# Binding a mixed surface on the ribonuclease P protein component

A surface that mixes charged and nonpolar groups poses a chemical problem: covering it displaces water, and buried polar groups need new partners. This site on the ribonuclease P protein component of *Mycoplasma pneumoniae* sets arginines and lysines beside aromatic and aliphatic side chains.

Target sequence: MSAKTKHHLRDRKVFAALLRSKRRFFSTFLMAYFMPNRVRTWRAAVSISKTKYKLAVERNLIRRQVKAIMREQFCNLNAVDVLVIINQGFLELTFKEKQTIFLNLCQKLQELDAPKPK

Starting minibinder, 75 residues: EEEEEEEEALEREELSRAELEEQLRGFEEYFKDSPEMLAMVRREFDKVRDRKLTFGEFVELATAIMSAYAKLKAQ

Structure prediction before any mutation:
């Protein structure tokens, strides 16, 4: 199993549960829904407005950038699923600004995250 | 590549009425101290109240709301 598959969120039932979640993070360039899971790692999905980013190549570039940031910053999360919605203007942010948004999200996910079993 | 296709395929999933109402309430709570944004949120959700909405269509509605908020804050 590849590293990409390990953190990829693909289950329709999990996706629907995330939409019903009351655990939400709203910011200017990013919305997120998150919840605990039972698979003992983090998983994520990324959605991007087709009206704001009309070319599939643009949306896929954003997905890859976001997933790379998540792989770097989410390594200590134990059991959380997250759905990220990217708003207009995110691609134009500096690298540091993008990182800061995800550090703030990561803090919220850490507050939810279950203690590691011992 | 496959992950990207799977994520876009999930966007075709329809939201239930209950799920859409939960999204409305989440935005209302977030914007509870902004009468301008509350009015805008309620107006946008009223436009879709009686029709089926896919997740992809919800993403468009949500990002429009967030973009309007960004413009209001920039004033």
């Amino acid at each position: 199993m590849s590293a990409k598959t390990k953190h990829h969120l693909r289950d329709r039932k999990v996706f629907a549960a995330l939409l019903r979640s009351k655990r939400r993070f709203f910011s200017t360039f990013l919305m997120a829904y998150f919840m605990p899971n039972r698979v003992r790692t983090w998983r994520a999905a990324v959605s991007i407005s087709k009206t704001k980013y009309k070319l599939a190549v643009e949306r896929n570039l954003i997905r890859r950038q976001v997933k790379a940031i998540m792989r770097e910053q989410f390594c200590n999360l134990n059991a959380v699923d997250v759905l990220v919605i990217i708003n207009q203007g995110f691609l134009e942010l500096t690298f540091k600004e993008k990182q800061t948004i995800f550090l703030n999200l990561c803090q919220k996910l850490q507050e939810l995250d279950a203690p590691k079993p011992k | 590549e496959e992950e990207e296709e799977e994520e876009e395929a999930l966007e075709r999933e329809e939201l239930s009425r209950a799920e859409l109402e939960e999204q409305l309430r989440g935005f209302e709570e977030y914007f509870k101290d902004s009468p301008e944004m509350l009015a805008m949120v309620r107006r946008e959700f009223d436009k879709v109240r009686d029709r089926k909405l896919t997740f992809g269509e919800f993403v468009e509605l949500a990002t429009a709301i967030m973009s309007a908020y960004a413009k209001l804050k920039a004033q």

Each mutant is made from the running best and compared with it. All structures and outcomes are computed predictions, untested by experiment. Residues belong to the binder unless labelled as the target's.

## Helix 2 and the adjoining face of helix 4

The mutation E19->L replaces a helix 2 glutamate that forms a salt bridge with target R20. It is predicted to help binding, and the mutant becomes the running best. Leucine lies against target L19 and R20, suggesting that nonpolar contact here outweighs the charge pair.

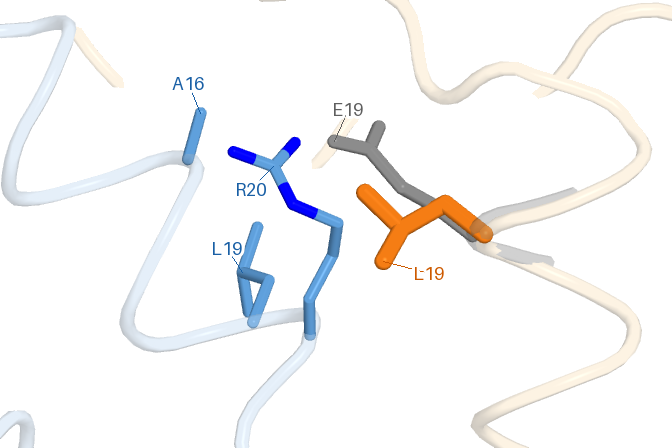
E19->L beside target A16, L19 and R20, with the old side chain gray, the new one orange and target residues blue. The close-ups each come from a single predicted structure, whose polar contacts are dashed; only those that persist from model to model count as bonds in the text.

In E13->L/Q23->Y/G26->I, loop residue E13 initially pairs with target R12, Q23 hydrogen-bonds to target Y33 and the target L19 backbone, and G26 grazes target R24. The mutations make predicted binding far weaker and are dropped. L13 loses the salt bridge, Y23 keeps only the backbone hydrogen bond, and I26 meets target R24 and F26. Lost polar bonds or crowding may be responsible.

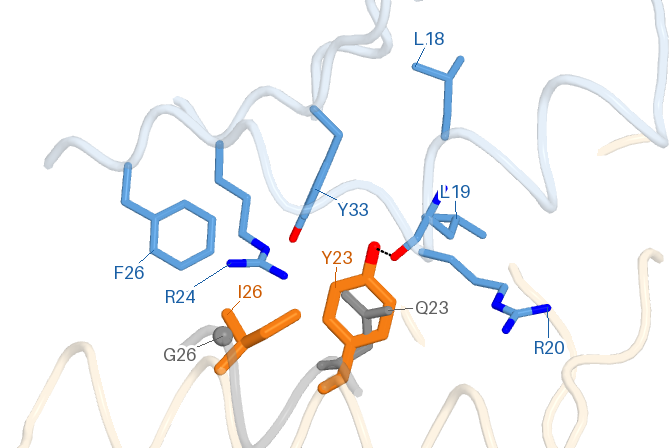
Q23->Y/G26->I near target L19, R24, F26 and Y33.

L19->D/M66->Q/Y69->W alters the leucine on target L19 and R20, and two helix 4 residues on target F26, with M66 also reaching target L30, M31 and N87. Modelled binding is probably looser than that of the running best, which stands. D19 pairs with target R20 but leaves target L19, Q66 makes hydrogen bonds, and W69 adds target S27. The new polar bonds may not repay the lost nonpolar contact.

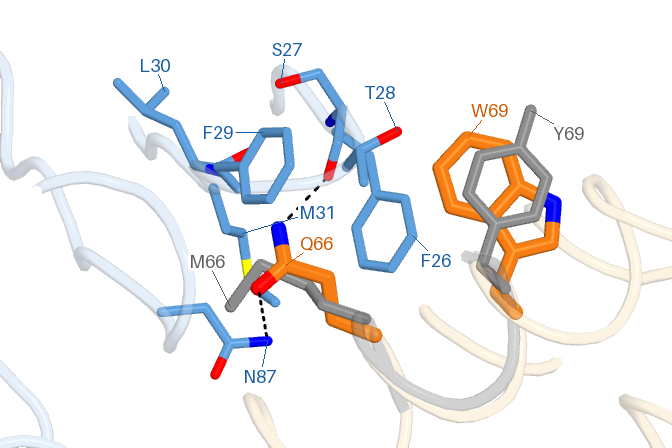
M66->Q/Y69->W near target F26, S27, L30, M31 and N87.

## Helix 1, helix 2 and the rim

In E3->D/Y30->E/K32->P, E3 starts out paired with target K67, Y30 rests on target F26 and bonds to its backbone, and K32 has no lasting partner. Predicted affinity seems slightly higher, and all three mutations are carried forward. D3 touches target H8 without the salt bridge, E30 touches target F26 without the hydrogen bond, and P32 stays free. These contacts do not explain the gain.

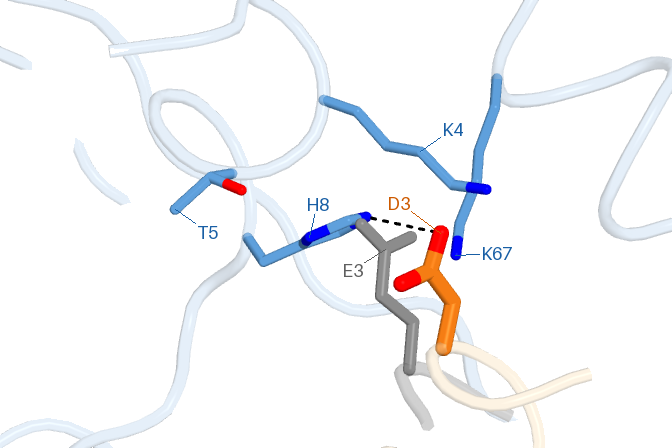
E3->D near target K4, H8 and K67.

E11->H/Q23->L/E30->H changes the partners of target K50, of target L19 and Y33, and of target F26, respectively. The computed effect is slightly unfavorable, leaving the running best unchanged. H11 trades a salt bridge for a hydrogen bond to target S47, L23 keeps its neighbours without hydrogen bonds, and H30 stays on target F26. No single mutation can be blamed.

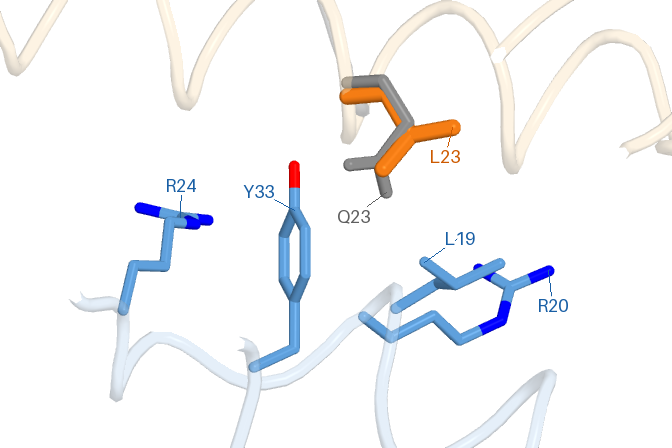
Q23->L near target L19, R20, R24 and Y33.

Before D3->L/L15->F/G26->D, D3 touches target H8, L15 touches target L19, and the G26 backbone hydrogen-bonds to target R24. The combination is predicted to hurt binding greatly and is discarded. The binder shifts, with L3 against target R63 and K67, F15 on target L19, and D26 paired with target R24. Binder R12 now approaches target R12, so repulsion may contribute.

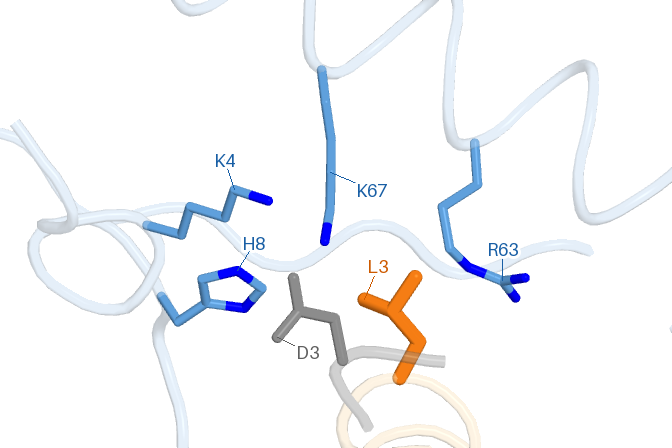
D3->L near target H8, R63 and K67.

K73->L replaces a helix 4 lysine that only brushes target T28. It makes predicted binding essentially no different and is not kept. Leucine is just as loosely engaged, suggesting a peripheral position.

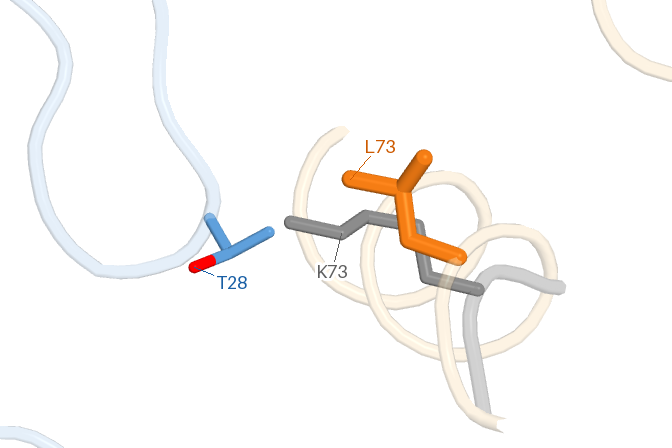
K73->L beside target T28.

E11->Q/L19->W/Q23->I involves the salt bridge to target K50, the leucine on target L19 and R20, and the hydrogen bonds to target L19 and Y33. In the model, this mutant probably binds more loosely, and it is set aside. Q11 merely touches target K50, W19 leaves target L19 for target A16, and I23 loses target Y33. Poorer coverage of this nonpolar patch is a plausible cause.

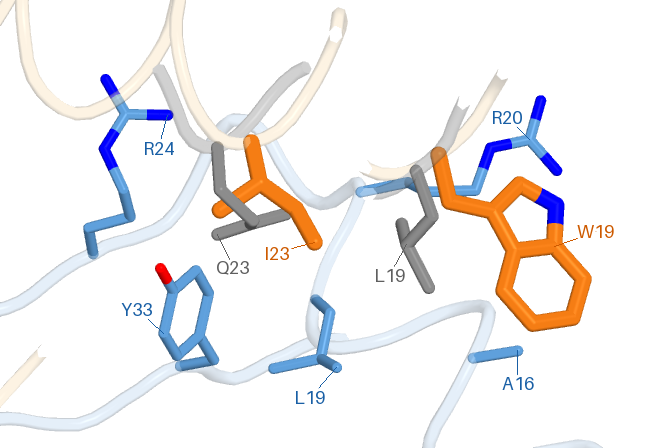
L19->W/Q23->I near target A16, L19, R20 and Y33.

E7->D/E11->H/Q23->L repeats two earlier mutations, at the partners of target K50, L19 and Y33, and shortens E7, which bonds to the target V46 backbone and pairs with target R63 and K67. Computed affinity appears higher, giving a new running best. D7 keeps target R63 and hydrogen-bonds to target S47 and the target I48 backbone. H11 again bonds to target S47, and L23 covers target L19 and Y33. Aspartate may suit this strand better, although the earlier mutant also carried E30->H, so its effect is not isolated.

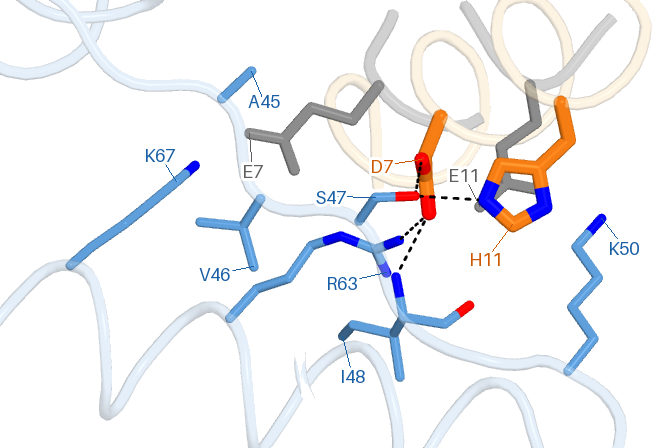
E7->D/E11->H near target V46, S47, I48, K50 and R63.

## Around target F15 and the neighbouring loops

In E13->M/A18->S/A64->N, E13 begins in a salt bridge with target R12, while neither alanine has a steady partner. The predicted effect is slightly favorable, and the mutations are retained. M13 lies across target R12 and F15, S18 hydrogen-bonds to target R20, and N64 to target K52. Any of these could offset the lost charge pair.

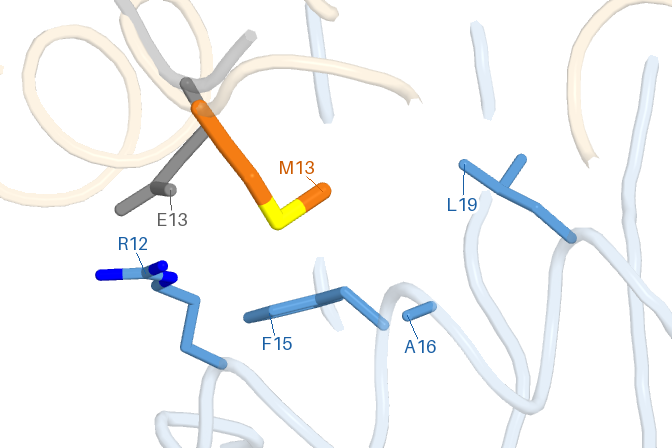
E13->M near target R12, F15, A16 and L19.

E1->Q/L10->M/A70->G changes a free terminal glutamate, a leucine on target F15 and an alanine on target T28. The set is predicted to help binding slightly and joins the running best. Q1 and G70 hardly reach the target, whereas M10 spans target R10, D11, R12 and F15. Its flexible chain may follow this surface better, though its contribution cannot be separated.

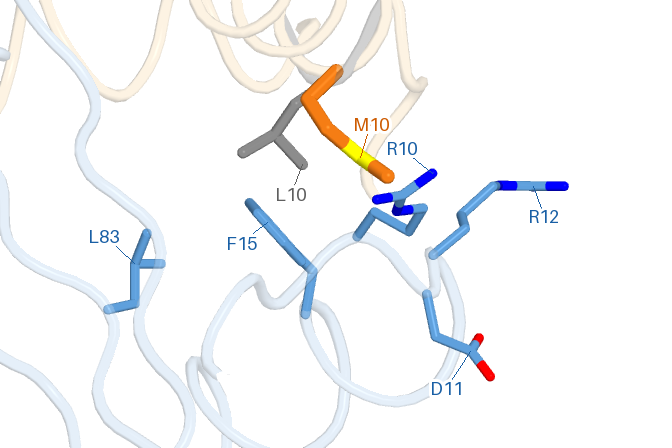
L10->M near target R10, D11, R12 and F15.

E2->S/D50->G/L72->I replaces three residues without persistent target contacts. It leaves modelled binding about the same and is not adopted. S2 skims target K4 and the others remain uninvolved, which probably explains the indifference.

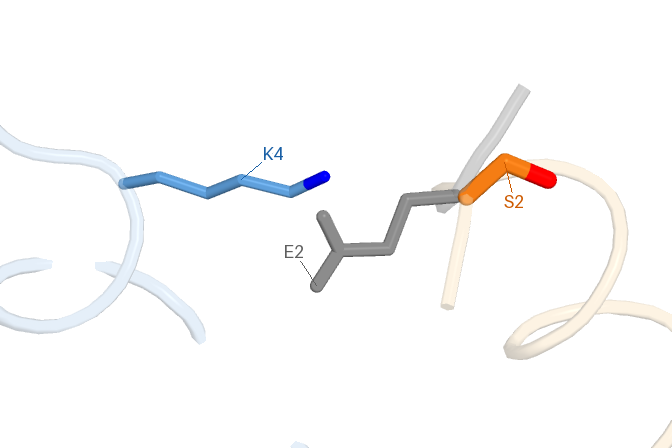
E2->S beside target K4.

E2->Q/M10->R/L19->Y alters the unengaged E2, the methionine reaching from target R10 to target F15, and the leucine on target L19 and R20. Predicted binding is probably slightly looser, so the running best stands. Q2 remains free, binder R10 keeps target F15 and bonds to target S47 and the target V46 backbone, and Y19 exchanges target L19 for target A16. Lost packing, or added positive charge near a basic surface, may outweigh the new bonds.

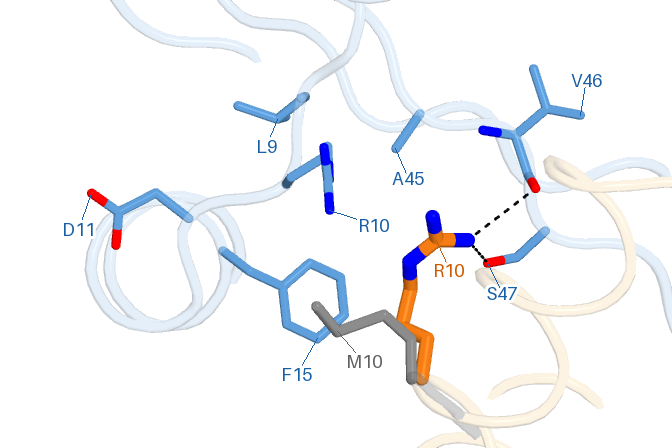
M10->R near target R10, F15, V46 and S47.

M10->I/V59->F/T63->S changes that same methionine, a valine against target S49, and a threonine that touches target N87 and hydrogen-bonds to target K52. Predicted affinity seems lower, and the mutant is dropped. I10 retains only target F15, F59 reaches target L19, S47, L83 and I85, and S63 loses the hydrogen bond. Reduced contact at positions 10 and 63, or crowding near F55, could account for this.

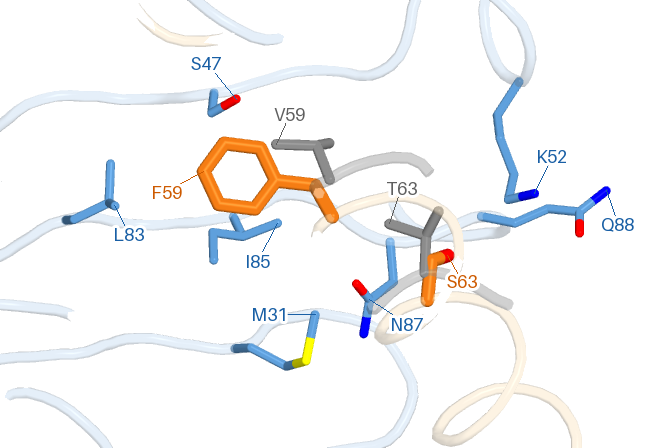
V59->F/T63->S near target S47, K52, L83, I85 and N87.

## The interface as a whole

The overall best design carries E1->Q/E3->D/E7->D/L10->M/E11->H/E13->M/A18->S/E19->L/Q23->L/Y30->E/K32->P/A64->N/A70->G. It is predicted to bind far better than the start, with a confidently modelled interface.

Final sequence: QEDEEEDEAMHRMELSRSLLEELLRGFEEEFPDSPEMLAMVRREFDKVRDRKLTFGEFVELATNIMSAYGKLKAQ

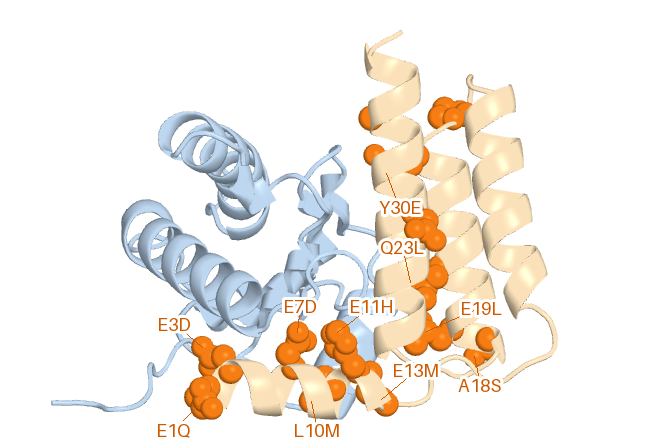
The final complex, with the target pale blue, the binder pale orange and side chains that differ from the start as orange spheres.

The predictions favor a nonpolar centre bordered by acidic and hydrogen-bonding groups. Leucine at position 19 has the clearest support, since the other gains come from combined mutations. Those combinations favor methionines at 10 and 13 over target R12 and F15, leucine at 23 against target L19 and Y33, aspartate at 7 beside target S47 and R63, and small polar residues at 18 and 64.

From the starting design, F27, F55, F58, M66 and Y69 supply nonpolar contact, E4, E6, E8, E22, E29 and E60 meet target arginines and lysines, and T63 bonds to target K52. With the caution that grouped mutations require, the predictions favor keeping glycine at 26 and methionine at 66, and avoiding acidic or aromatic residues at 19, arginine or isoleucine at 10, and a large ring at 59.